Q: A tryptophan sits on a helix at this site, in a DUF4369 domain-containing protein from Chitinophagaceae. What does a 90-residue minibinder need here?

Target: MKKLAFLLVLTIASFAAKSQKVETIYFNLYVDSLKKGVYNYINVDGKLSSGSFLPLMADEVLFSSSSGKWEGNNLIIDTSSKVDSVVITAALKARPEVKKTVTIWVKKVEIIPVLKTEKELLDEWTKKGKKKN

Starting binder: DERRKLLIEMAREAKDEEERFELLQLALFIVAREFGLSEELKQRILEKAKENQLKVDFKNYSDEVIENRLLDIAFKILDSVEKEIEEEEQ

The predicted pose of the binder on its target:
């Protein structure tokens, strides 16, 4: 029930945003590289008729690529892959003529992210916020 | 509630992959509280997050969009871990 209620809230928010027509789409990625062996979340924005930008969900976008596999918005490149780059195409499912393509480089990165406790995160970021006042 | 406000601030201010991973961790902590997850499940979703890279630029999003996107990503990680657990129990 809690999971269903959580999903319902997300669905309602998406439905309300979808009352406007998506005129075009854009890849909105802060990093210019892909990492092998992980879920690379590929973010695509829709530009609405209002001029606002809204991130699109995987059930609204058809993804394809020159290499790798897809799980929703996530592109997975096998660790054995030798490709230097991936060409990614995203198209609106409802209007497939609205599409964009991007080429993203694949990097060999061995850095493993370090987990922090919730307390460490809250303390660190609260301190940053206070200093920026 | 205050964690959600911090999540939005972090999304706008995170400058590198380390801070964006911290952002993803906070989103997972929020989901863990909301659903009352066991410590075991909470630890599993945090470890699963190491397999995810948050590649979203939040600069031009509204607060509501930032929160909804991050919590959706965090929930998808939870859903993925729950499916793994189901497979292990078969």
């Amino acid at each position: 029930m809690k999971k269903l209620a959580f999903l319902l809230v997300l669905t309602i928010a998406s439905f309300a945003a979808k009352s406007q027509k998506v005129e075009t789409i854009y890849f909105n990625l802060y990093v210019d590289s892909l990492k092998k062996g992980v879920y690379n979340y590929i973010n695509v924005d829709g530009k609405l008729s209002s001029g606002s930008f809204l991130p699109l969900m995987a059930d609204e976008v058809l993804f394809s690529s020159s290499s790798g596999k897809w799980e929703g918005n996530n592109l997975i490149i096998d660790t054995s892959s030798k490709v230097d780059s991936v060409v990614i195409t995203a198209a609106l499912k409802a209007r497939p003529e609205v599409k964009k393509t991007v080429t993203i480089w694949v990097k060999k990165v061995e850095i493993i992210p370090v987990l922090k406790t919730e307390k460490e995160l809250l303390d660190e970021w609260t301190k940053k916020g206070k200093k920026k006042n | 509630d205050e964690r959600r406000k911090l999540l939005i601030e972090m999304a706008r201010e995170a400058k590198d992959e380390e801070e964006r991973f911290e952002l993803l961790q906070l989103a997972l902590f929020i989901v863990a509280r909301e659903f009352g997850l066991s410590e075991e499940l909470k630890q599993r979703i945090l470890e699963k997050a190491k397999e995810n890279q948050l590649k979203v630029d939040f600069k031009n999003y509204s607060d509501e969009v930032i929160e909804n996107r991050l919590l959706d990503i965090a929930f998808k990680i939870l859903d993925s871990v729950e499916k793994e657990i189901e497979e292990e129990e078969q």

A: Each round tests substitutions against the baseline, the best design so far. Every structure and binding outcome here is computed, not measured.

Q: Should E13G/E19I/F35M be considered a gain-of-binding variant?

A: No, predicted binding is neutral, so the baseline stays. Salt bridges to target K132 and K128 go, as does packing on target K2, K3 and F6. I19 still touches the tryptophan, target W125. The lost contacts seem dispensable.

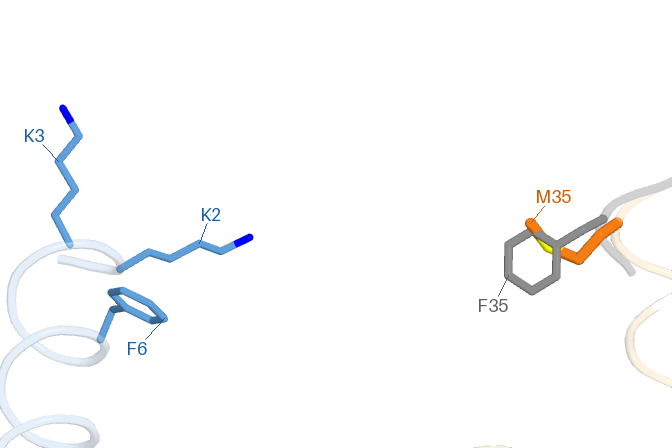
F35M beside target K2, K3 and F6, with the old side chain gray, the new orange and target residues blue. Here and below, any dashes link polar atoms that lie close in one sampled model; the text counts only contacts that most of the models share.

Q: Does binding survive Q53N intact?

A: Yes, and it is predicted to improve, making this the baseline. The glutamine in this binder loop lay against target K35 and V38, pairing backbones with Y39. The shorter asparagine leaves V38 but adds hydrogen bonds to target N40 and the S33 and Y41 backbones, probably fitting the strand more closely.

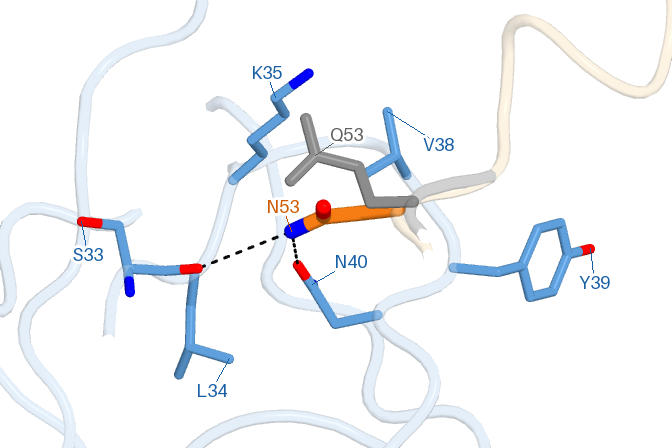
Q53N with target S33, K35, V38, Y39 and N40.

Q: Hypothetically, would E17K make this binder worse at binding the target or better?

A: Worse, by prediction, so E17 stays. This helix 2 glutamate forms a salt bridge with target K35. Lysine makes no lasting contact and the binder shifts, plausibly because attraction becomes repulsion.

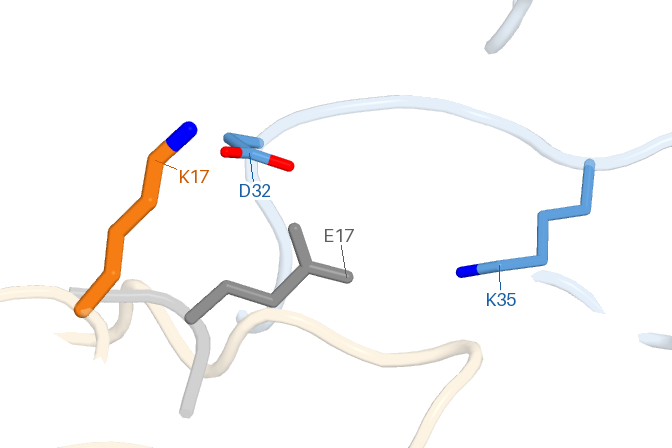
E17K near target D32 and K35.

Q: Should K50R count as gaining binding?

A: No, it is neutral in the model and is dropped. The helix 3 lysine rests on target P113 and L115. Arginine covers I112 and L115 and hydrogen-bonds to the P113 backbone, apparently an even trade.

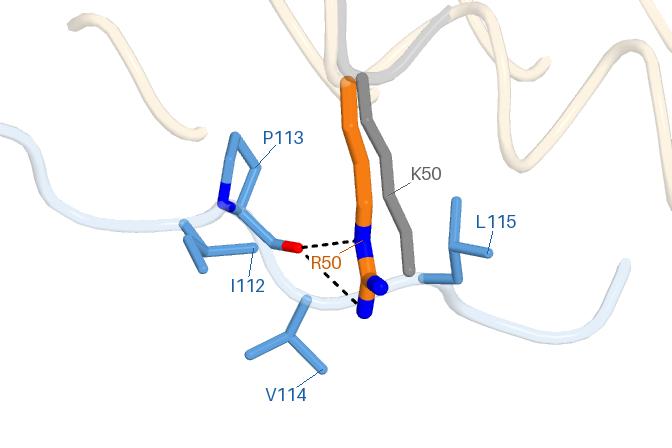
R50 from K50R beside target I112, P113, V114 and L115.

Q: Does binding survive Q25R?

A: Yes, it is predicted intact, and the baseline stands. On helix 2, both residues touch target L115 and hydrogen-bond to the K116 backbone. Arginine leaves target L121, but binder L26 picks it up.

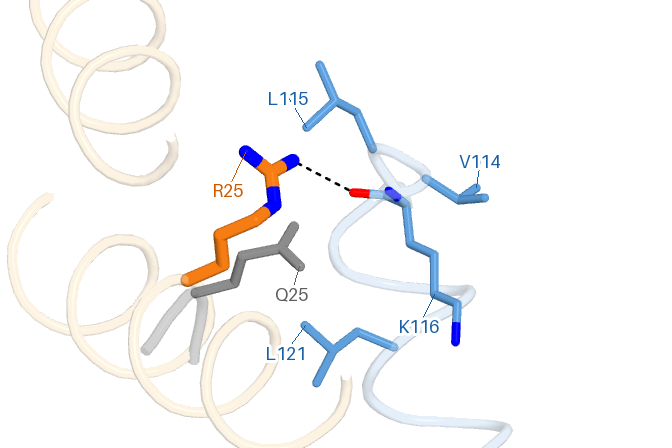
Q25R with target L115, K116 and L121.

Q: Would R69H make binding worse or better?

A: Far better, as computed, and it joins the baseline. The helix 4 arginine hydrogen-bonded to target Y41 and the P55 and L56 backbones. Histidine still packs against Y41 and P55 but bonds to N43 instead. A compact polar ring may fit here with less flexibility to lose.

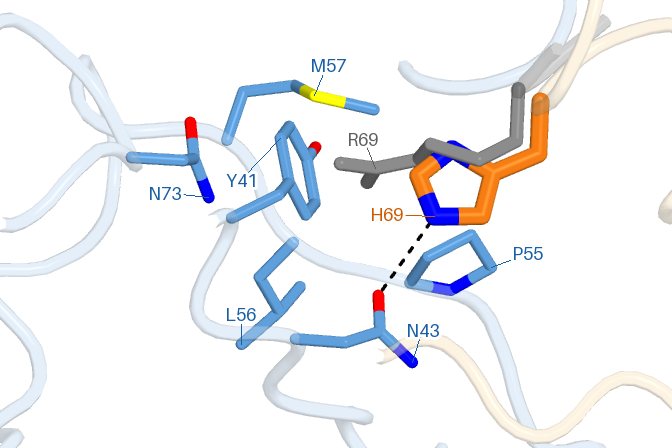
R69H among target Y41, N43, P55 and L56.

Q: Is L6Y a gain-of-binding variant?

A: No, predicted binding is neutral, so leucine remains. On helix 1 it touches target L122 and W125. Tyrosine keeps L122 and swaps W125 for packing and a hydrogen bond with T126.

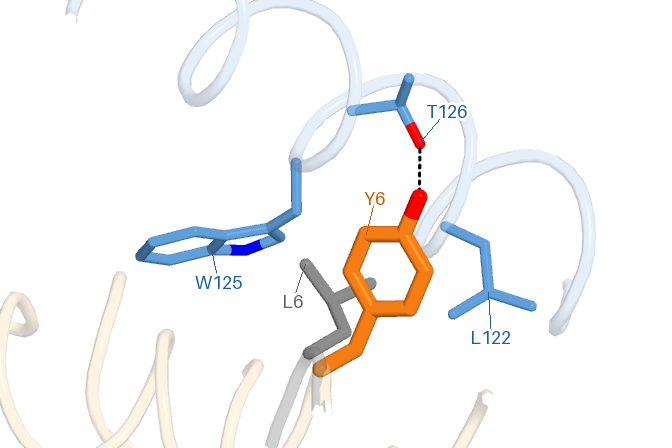
L6Y against target L122, W125 and T126.

Q: Does binding survive the reversal N53Q intact?

A: No, it weakens in the prediction, so N53 stays. Glutamine keeps both backbone pairings with target Y39 and Y41 but trades N40 for V38. That suggests asparagine's advantage lies in its contact with N40.

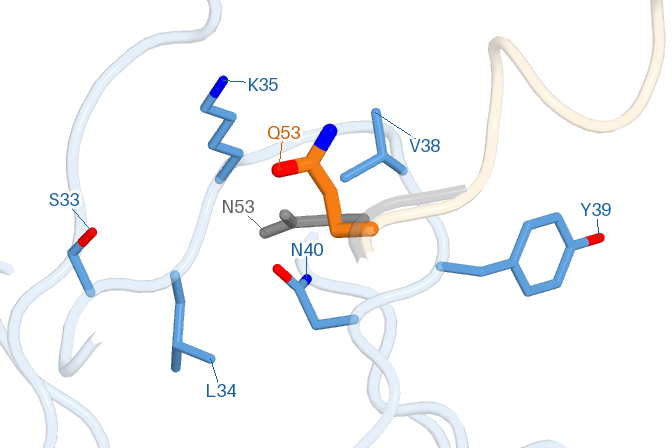
N53Q with target K35, V38, Y39 and N40.

Q: Would M10Y/E51Y/V56W bind worse or better?

A: Worse, in the model, and the set is discarded. Y10 still touches target W125, and Y51 adds packing on target V38 and I112. Valine sat against target Y41 and N43, whereas W56 only grazes N28, Y30 and N43. Tryptophan may be too bulky for this loop, though no substitution is isolated.

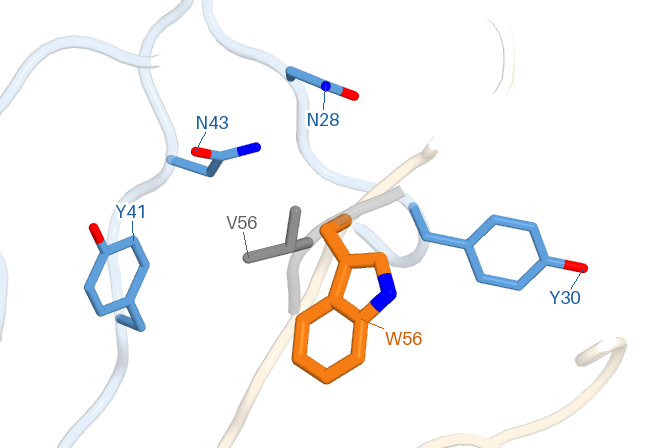
V56W near target N28, Y30, Y41 and N43.

Q: Should R33K be considered a gain?

A: No, computed binding is neutral, and R33 remains. Lysine loses the helix 2 salt bridge to target E118, perhaps tolerably because binder R3 also pairs with it.

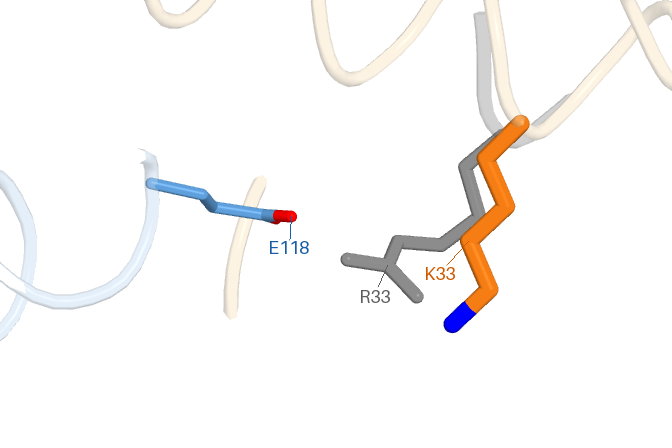
R33K near target E118.

Q: Does binding survive L23A/K55Q/D57N intact?

A: Yes, and it is expected to improve, so all three enter the baseline. Position 23 has no steady target contact either way. K55 had a salt bridge to target D32 and contacts with Y30, S33 and L34, while Q55 just touches S33. N57 keeps the aspartate's contacts with target N28 and Y30, and binder R20 gains a hydrogen bond to Y30. The contacts don't clearly explain the gain, and no single substitution can be credited.

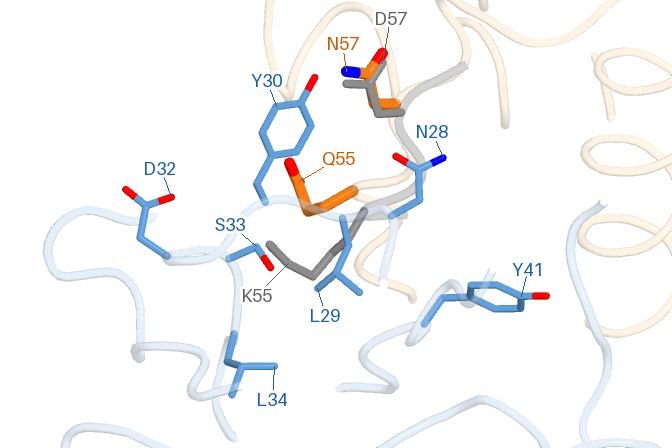
K55Q/D57N with target N28, Y30, D32, S33 and L34.

Q: Would M10H/E19Y/Y61H make binding worse or better?

A: Worse, by prediction, leaving the baseline unchanged. H10 keeps target W125, while Y19 barely reaches it and loses the bridge to K128. In the binder loop, Y61 hydrogen-bonds to target N28, N43 and D45, but H61 keeps only the D45 bond. Its shorter reach may contribute, especially as the K128 bridge was lost harmlessly before.

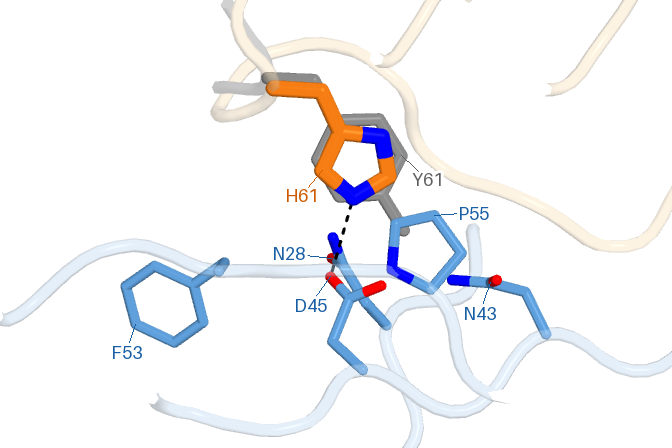
Y61H with target N28, N43, D45, F53 and P55.

Q: Is L6N/K48R/F75N a gain-of-binding variant?

A: No, it is modelled as neutral and is not kept. N6 holds target L122 but leaves W125, which binder E9 and E13 now touch. R48 loses a glancing contact with target Y39. N75 gives up helix 4's packing on target K3, F6 and L7, again suggesting that patch matters little.

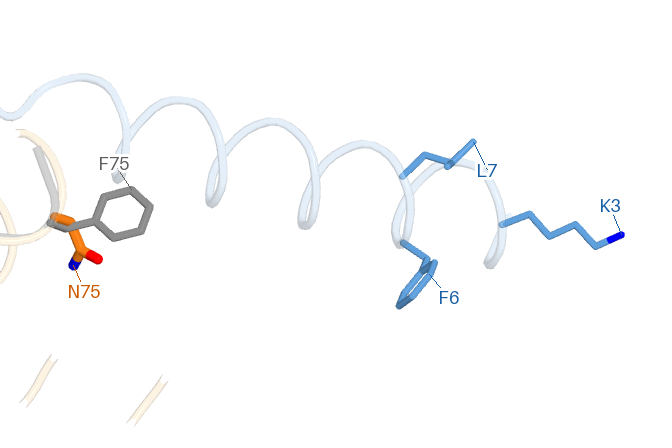
F75N near target K3, F6 and L7.

Q: Does binding survive F35A/E51R/H69W intact?

A: No, predicted binding weakens greatly, and the baseline holds. A35 leaves the target's first helix, and R51 keeps its backbone pairing with target Y39 while adding G37 and V38. W69 still packs on target Y41 and P55 but, like arginine, bonds to Y41 rather than N43. That makes it the likeliest cause, though it is not tested alone.

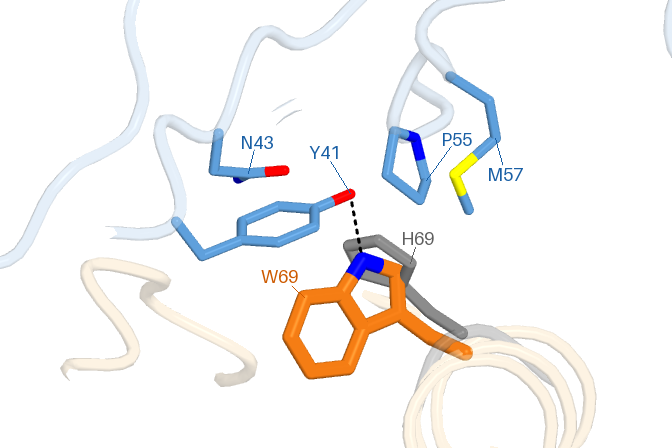
H69W with target Y41, N43, P55 and M57.

Q: Would L6I bind worse or better?

A: Worse, as computed, so L6 stays. Isoleucine touches the same target L122 and W125, but binder E19 and E22 lose contacts with W125. The neutral L6N variant lost those too, so the contacts don't explain this. Branching near the backbone may suit the helix poorly.

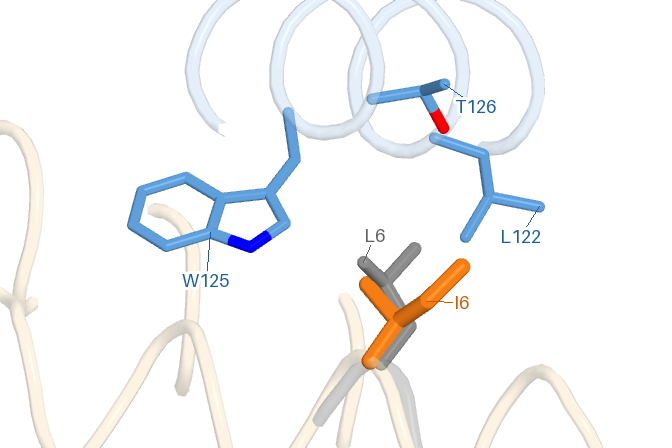
L6I against target L122, W125 and T126.

Q: Should E17Q/E34V/K48I be considered a gain-of-binding variant?

A: No, it loses heavily in predicted binding and is dropped. E17 now bridges target K35 and K107 and packs on I111, whereas neutral Q17 merely brushes I111. V34 and I48 lose only faint contacts, with target K2 and F6 and with Y39 respectively. Given E17K, the missing negative charge is the leading suspect, though not isolated here.

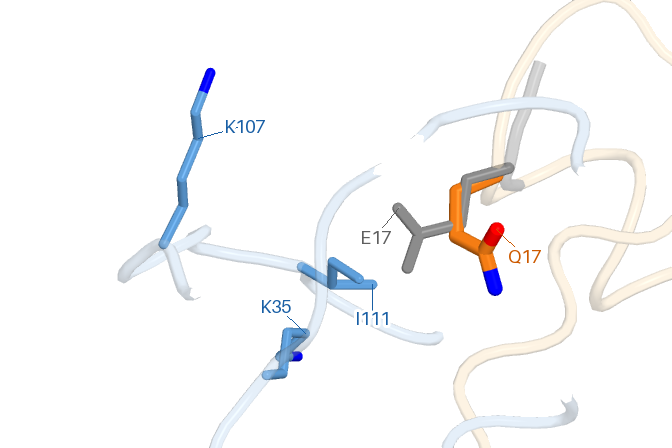
E17Q with target K35, K107 and I111.

Q: Which design comes out best?

A: The one carrying L23A/Q53N/K55Q/D57N/H69 from R69H, predicted to bind far better than the start, with a confidently modelled interface.

Final binder: DERRKLLIEMAREAKDEEERFEALQLALFIVAREFGLSEELKQRILEKAKENNLQVNFKNYSDEVIENHLLDIAFKILDSVEKEIEEEEQ

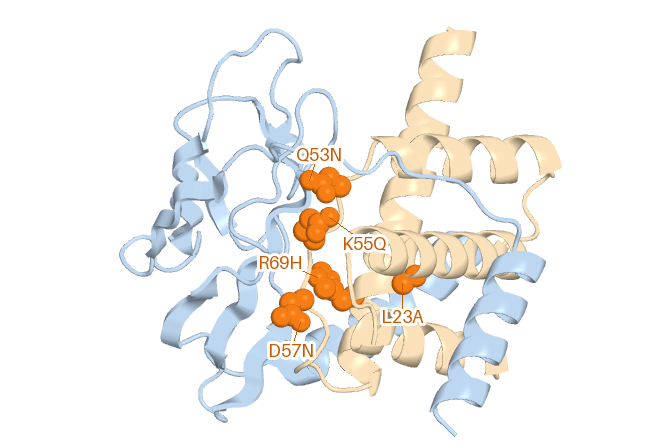
The final complex, with the target pale blue, the binder pale orange and side chains that differ from the start as orange spheres.

Q: What does this target want from a binder?

A: The predictions favor compact polar residues along the target's strands: asparagine at binder 53 for target N40, and histidine at 69 for Y41, N43 and P55. They also favor an acid at 17, facing target K35 and K107. Evidence from combined substitutions supports valine at 56 and a far-reaching tyrosine at 61. Binder F21 and F29 pack along the target from P113 to L121, but are untested.

Contacts with the target's first helix and the salt bridges from binder 13, 19 and 33 look more forgiving. The predictions argue against lysine at 17, glutamine at 53, arginine at 69 and isoleucine at 6, and less certainly against tryptophan at 56 or 69.